Side-chain swaps in a minibinder against TusB

The target was the sulfurtransferase complex subunit TusB from Oceanospirillaceae.

Target sequence: MIVHTLFSDSPDTLSQVVAALLPGDVVLLAGDGCYQNARAKQVTPDADLFMLIEDARVRGVNDATARLISDTEWVTLTAESQQVMSWF

Starting minibinder: SKLIKVILDVVKALEEGSADLLEDAVDDLEEVVEYYEKNPENINNVISIVKTLHYVIAKMVAKDPKFENAAERVEKLLKRLLEVRSKLN

Computed backbone of the complex, before any changes:
């Protein structure tokens, strides 16, 4: 299982994530990627979708369709994964 | 395992907001990095963990500069791991 961490609010970058996504992989919204919360749910309906609580809060993203997780939960998720791919 | 202990210690340091505890956890992380420099199987996993830790610690630095030293140490450890990976075929 790979964790795809999306840091960008660019729709093109999200499209790249979708193209690389394999069954069982997860998507994590971090930083500016939190602005893509709704779009990510639409284009990755079968993937587990997570978003960092603090990053969302400071950006005013309150319509959480993604599962909200803490920074410490993210650290644990990373430890359970085979690899993290970071997308900017 | 040693890596799991490091993860738990970093979590505790971040939850308490303690730079001293974080520096102790980074000492342990350095031992893990030294192991992977000699035994690079699954090096991608430890690189992923160290990248995540660096991002989380960098957010703490933005709130309080007392974490700057720990962030710098983790960044250097990440660079060491990336150098090891670049030599693998």
């Amino acid at each position: 299982m790979i964790v795809h961490t999306l840091f960008s609010d660019s729709p093109d970058t999200l499209s790249q994530v979708v193209a690389a996504l394999l069954p069982g992989d997860v998507v994590l919204l971090a930083g500016d990627g939190c602005y893509q919360n709704a779009r990510a749910k639409q284009v990755t309906p079968d993937a587990d979708l997570f978003m960092l609580i603090e990053d969302a809060r400071v950006r005013g993203v309150n319509d959480a369709t993604a599962r909200l997780i803490s920074d410490t939960e993210w650290v644990t998720l990373t430890a359970e994964s085979q690899q993290v791919m970071s997308w900017f | 395992s040693k890596l799991i202990k490091v993860i738990l210690d970093v979590v505790k340091a971040l939850e308490e907001g303690s730079a001293d505890l974080l520096e102790d956890a980074v000492d342990d992380l350095e031992e893990v990095v030294e192991y992977y420099e000699k035994n690079p199987e699954n090096i991608n996993n430890v690189i992923s963990i160290v990248k995540t830790l660096h991002y989380v610690i960098a957010k703490m630095v933005a709130k309080d500069p007392k974490f700057e030293n720990a962030a710098e140490r983790v960044e250097k450890l990440l660079k060491r791991l990336l150098e090891v990976r670049s030599k693998l075929n």

All structures and binding effects here were computed, not measured, and may be mistaken.

The first candidate made the swap I7K in the binder's helix 1, where Ile7 rested against the target's Ala79. In simulations of the complex, it was predicted to bind less favorably than the starting design, which remained the current lead. No reliable pose emerged, but a charged lysine probably suited alanine's nonpolar surface poorly.

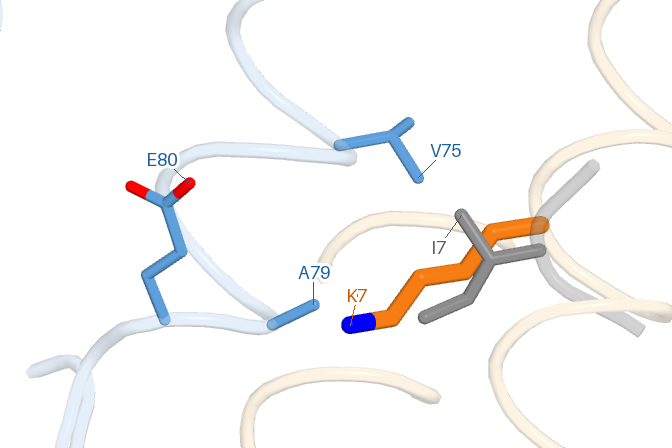
I7K beside target Ala79, with the old side chain gray, the new one orange and target residues blue. Each close-up shows one of several predicted models, with close polar atoms joined by dashes; the discussion ignores those that don't recur across predictions.

Next came T52Y and K59R in helix 3. Thr52 touched the target's Trp74, Val75 and Thr78, while Lys59 formed salt bridges with its Glu54, Asp55 and Asp71. With both swaps, the binder was predicted to bind far less avidly. Its placement was uncertain; tyrosine may have been too bulky, but arginine could have shared the blame.

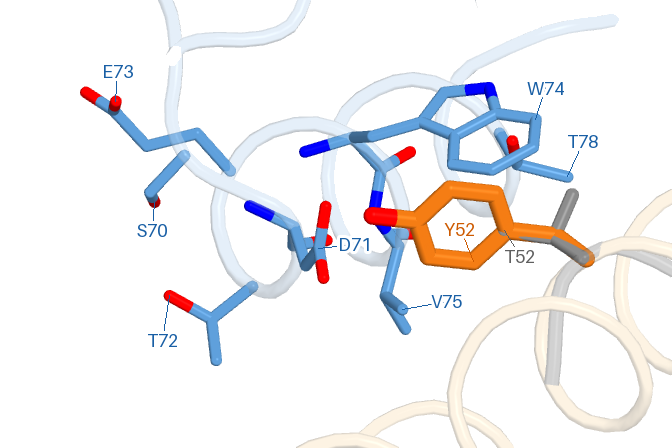
T52Y overlaid on the earlier pose, near target Trp74, Val75 and Thr78.

S48E replaced a serine that touched the target's Val84 and hydrogen-bonded to its backbone. The model expected binding to hold, and the lead kept serine. Glu48 still touched Val84 without that bond. Binder Thr52 also lost its bond to target Thr78, while binder Leu14 reached target Thr72, perhaps compensating.

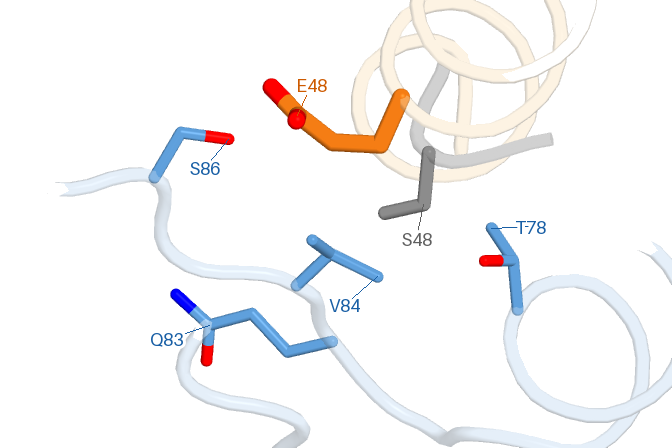
S48E beside target Val84 and Ser86.

L53R and K59Y changed a leucine lying against the target's Val75 and the lysine paired with its acidic patch. Computed binding was weaker, with no dependable pose. Placing a charge beside valine and giving up the salt bridges were both plausible costs.

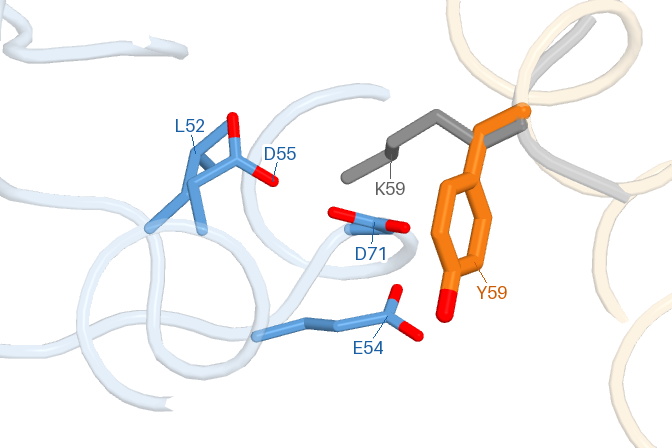
K59Y overlaid on the earlier pose, near target Glu54, Asp55 and Asp71.

I7L exchanged the isoleucine on the target's Ala79 for its isomer. Carrying it, the binder was predicted to bind better and became the current lead. Leu7 reached the target's Val75 and Thr78 as well as Ala79. Binder Val11, Glu15 and Asn45 gained contacts, while Ile49 and Thr52 lost some. Leucine branches farther from the backbone, which probably fitted this target helix better.

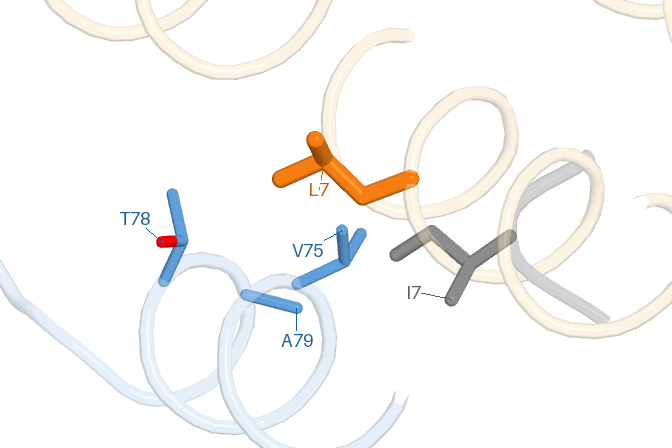
I7L beside target Val75, Thr78 and Ala79.

G17E, in a loop, and K51M, in helix 3, altered residues with no lasting target contact. Simulations predicted that this candidate would bind far more favorably than the current lead, and both swaps were carried forward. Glu17 made no stable contact, but Met51 met the target's Phe88. Covering that aromatic ring seemed the likelier explanation, although neither swap was tested alone.

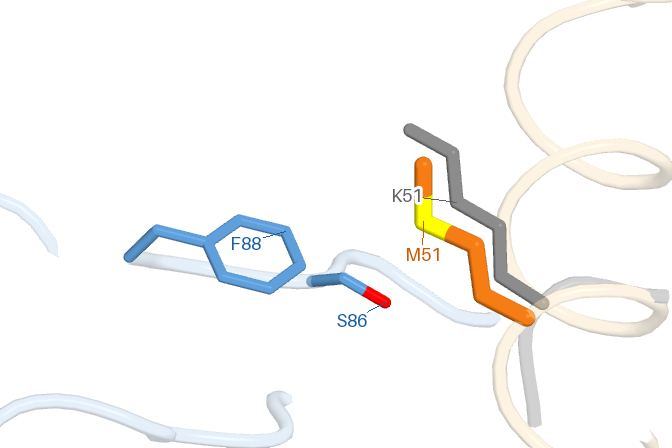
K51M beside target Ser86 and Phe88.

M51F then put a ring in place of the methionine on the target's Phe88. With it, the binder was expected to bind more avidly, and it took over as the current lead. Phe51 touched both Phe7 and Phe88 of the target, suggesting that its broad nonpolar face spanned these two loop residues.

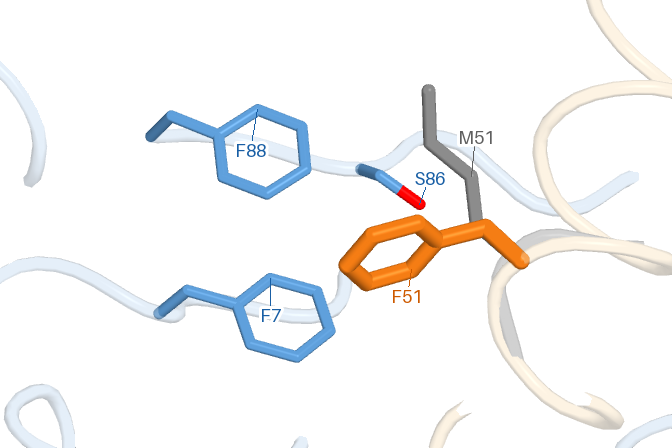
M51F beside target Phe7 and Phe88.

L8Q replaced a helix 1 leucine that only grazed the target's Ala79. The model expected little change in binding, and the swap was not kept. Gln8 had no persistent contact, consistent with a position at the rim of the interface.

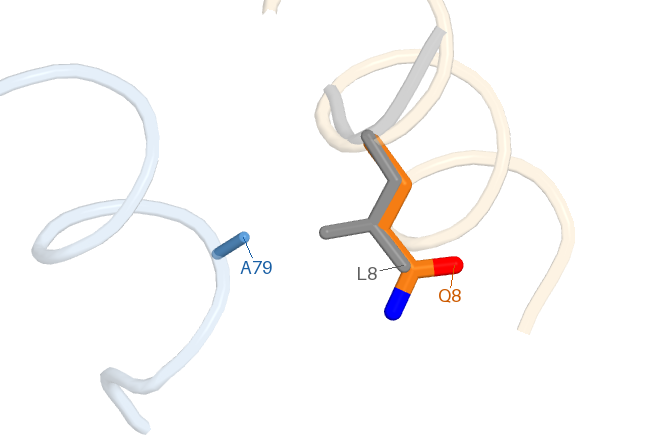
L8Q near target Ala79.

L7V came with N45E. Leu7 lay against the target's Val75, Thr78 and Ala79, while Asn45 in helix 3 touched its Gln83 and hydrogen-bonded to its Val84 backbone. Binding was computed to be much weaker. Val7 reached only Ala79, and Glu45 lost steady contact. Valine's shorter reach and the loss of asparagine's hydrogen-bond donor could both have contributed.

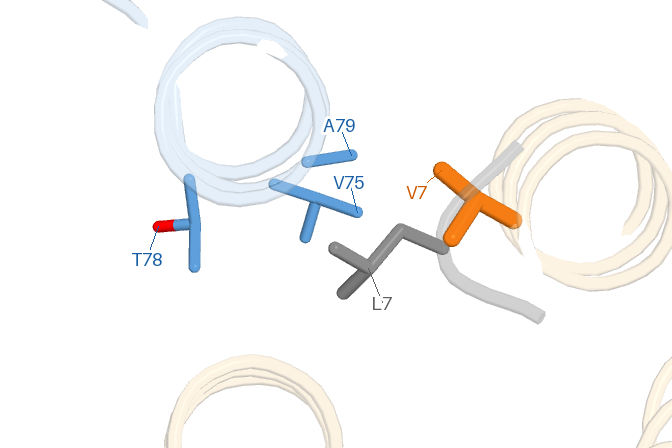
L7V beside target Val75, Thr78 and Ala79.

F51L changed the ring touching the target's Phe7 and Phe88. Carrying leucine, the binder was predicted to bind like the current lead, which kept Phe51. Leu51 held both contacts, so nonpolar packing against the pair apparently mattered more than aromaticity.

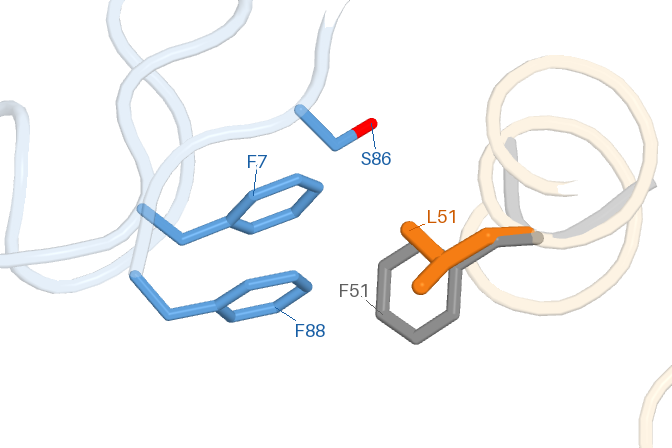
F51L beside target Phe7 and Phe88.

E15S was paired with Y55L. Glu15 in helix 1 touched the target's Thr72. Tyr55 in helix 3 nestled against the target's Phe7 and Trp74 and hydrogen-bonded to its Asp55 and Gly31 backbone. In simulations, the candidate was predicted to bind less favorably. Ser15 only brushed Thr72, and Leu55 kept the aromatic contacts but neither bond. Binder Ser48 also lost a bond to target Ser86. The missing tyrosine hydroxyl was a plausible cause, though not an isolated one.

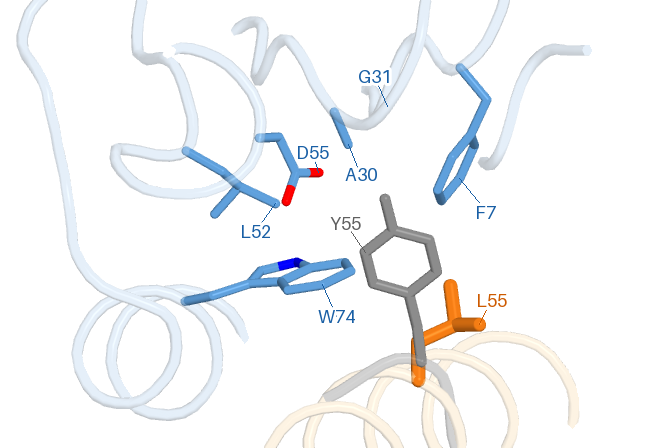
Y55L among target Phe7, Gly31, Asp55 and Trp74.

N45I and L53M replaced the asparagine bonded to the target's Val84 backbone and the leucine on its Val75. With these, the binder was predicted to bind much less avidly. Ile45 merely skimmed the surface around target Gln83, and Met53 had no stable partner. Binder Leu7, Val10 and Ser48 lost contacts too, suggesting a looser fit along both helices.

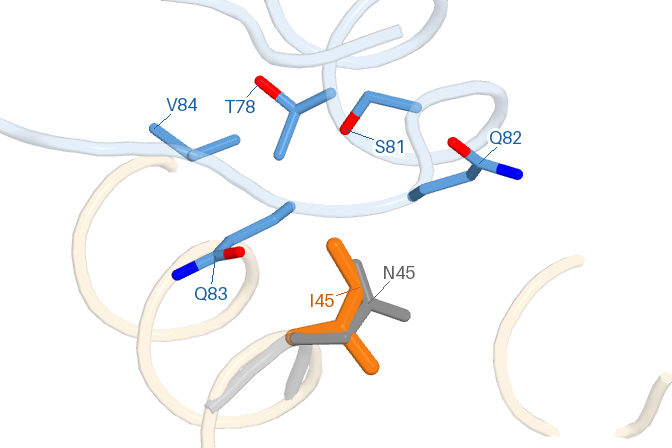
N45I near target Gln83 and Val84, with the old binder overlaid on the new pose.

L7M and S48H changed the leucine on the target's Val75, Thr78 and Ala79 and the serine bonded to its Val84 and Ser86. The model expected binding to fall. Met7 kept the same partners, while His48 added packing against target Met85 and Ser86 but lost the Val84 backbone bond. Binder Val10 and Ile49 lost contacts, so the new side chains may have displaced their neighbors.

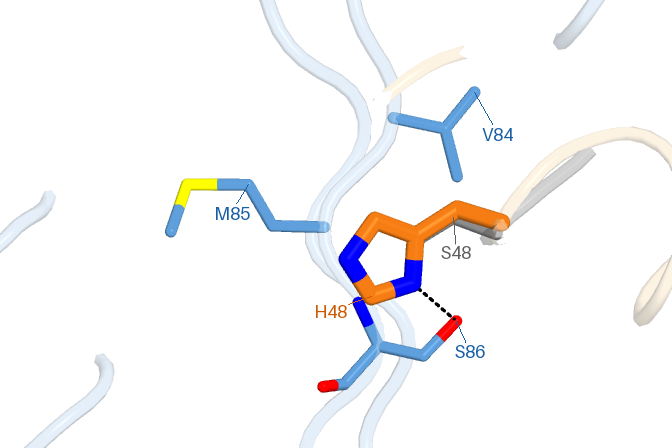
S48H beside target Val84, Met85 and Ser86.

L7I, at the same leucine, was combined with E41G, at a loop residue with no regular target contact. Computed binding was far weaker. Ile7 no longer reached the target's Thr78, and binder Val10 and Leu53 both left target Val75. Poorer packing could have explained this, as could added loop flexibility from glycine.

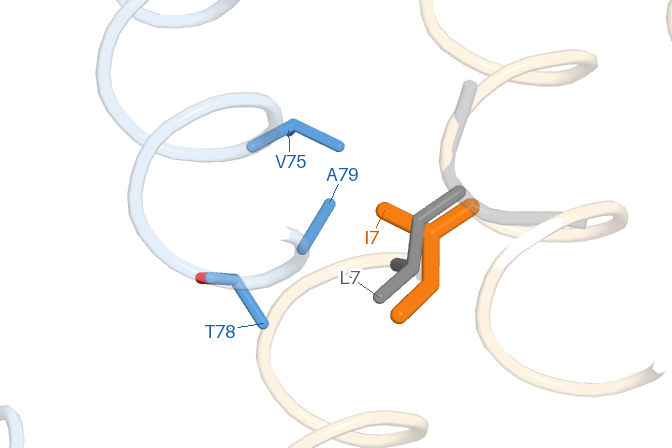
L7I beside target Val75, Thr78 and Ala79.

L14I and Y55I replaced a helix 1 leucine that grazed the target's Thr72 and Val75 and the tyrosine bonded to its Gly31 and Asp55. Carrying both, the binder was predicted to bind worse. Ile14 brushed only Thr72, Ile55 kept just the target's Phe7 and Trp74, and binder Ser48 again lost its bond to target Ser86. The recurring pattern suggested that nonpolar bulk could not fully replace tyrosine.

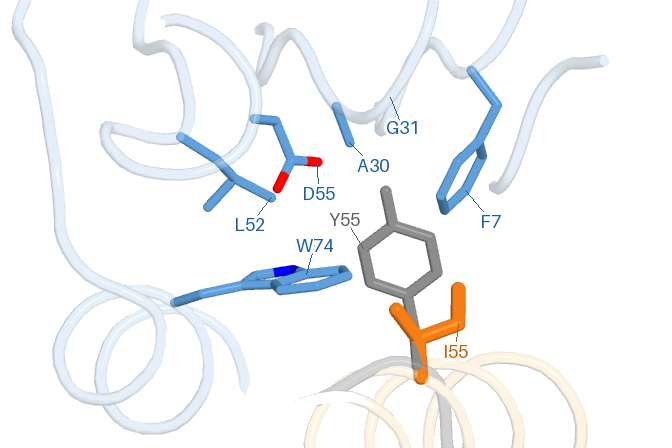
Y55I among target Phe7, Gly31, Asp55 and Trp74.

V11A shortened a helix 1 valine touching the target's Thr72, Val75 and Thr76. In simulations, this candidate was predicted to bind about as favorably as the current lead, and the swap was not adopted. Ala11 kept only Val75, implying that the other two contacts added little.

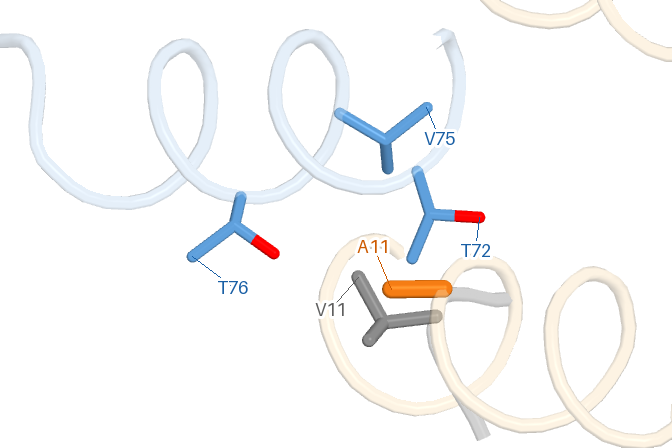
V11A beside target Thr72, Val75 and Thr76.

L7I was then tried alone, at the leucine spanning the target's Val75, Thr78 and Ala79. The binder was expected to bind far less avidly. Ile7 missed Thr78, and binder Val10 came off Val75. This swap therefore sufficed for a large predicted loss without E41G, probably because branching next to the backbone spoiled the fit.

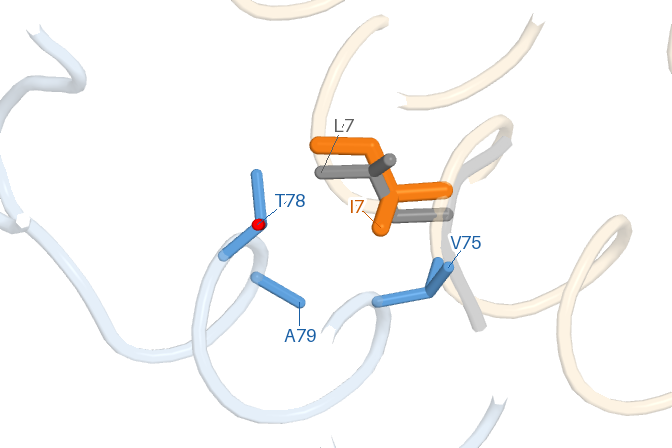
L7I against target Val75, Thr78 and Ala79.

S48N and Y55H altered the serine bonded to the target's Val84 and Ser86 and the tyrosine linking its Phe7, Gly31, Asp55 and Trp74. The model expected binding to fall sharply. Asn48 kept the Val84 bond but lost Ser86, and His55 touched only Trp74. Lost hydrogen bonds and reduced packing probably both counted, though the two swaps could not be separated.

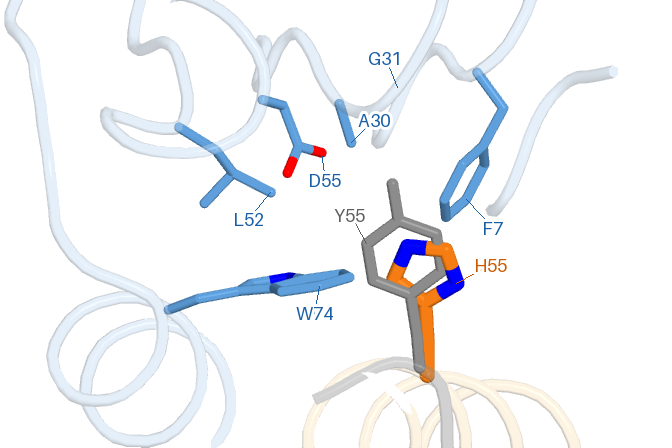
Y55H among target Phe7, Gly31, Asp55 and Trp74.

The best design overall was the lead established by M51F, differing from the start by I7L, G17E and K51F. It was predicted to bind far better than the starting design, with a confidently modelled interface.

Final sequence: SKLIKVLLDVVKALEEESADLLEDAVDDLEEVVEYYEKNPENINNVISIVFTLHYVIAKMVAKDPKFENAAERVEKLLKRLLEVRSKLN

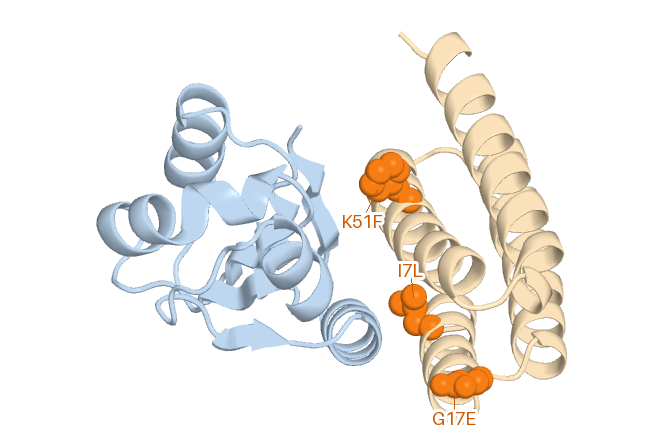
The final complex, with the target pale blue, the binder pale orange and side chains changed from the start as orange spheres.

The predictions favored a binder that used helices 1 and 3 to cover two nonpolar areas of TusB. Against the target's Val75, Thr78 and Ala79, binder position 7 did best with leucine, supported by Val10, Ile49, Leu53 and Val56 nearby. Against the target's Phe7 and Phe88, position 51 called for a hydrophobic side chain reaching both rings, either phenylalanine or leucine. Binder positions 8 and 11 tolerated the swaps tried.

Around that packing, the predictions favored keeping the binder's polar contacts: Asn45 and Ser48 along the target strand bearing Val84, Tyr55 bonded to target Gly31 and Asp55, and Lys59 and Lys63 facing the target's acidic patch. This evidence was less direct, since it came mostly from paired swaps, position 48 tolerated glutamate in the starting design, and Lys63 was never varied. The clearest things to avoid were lysine or isoleucine at binder position 7, followed by combinations that gave up the binder's Asn45, Leu53, Tyr55 or Lys59.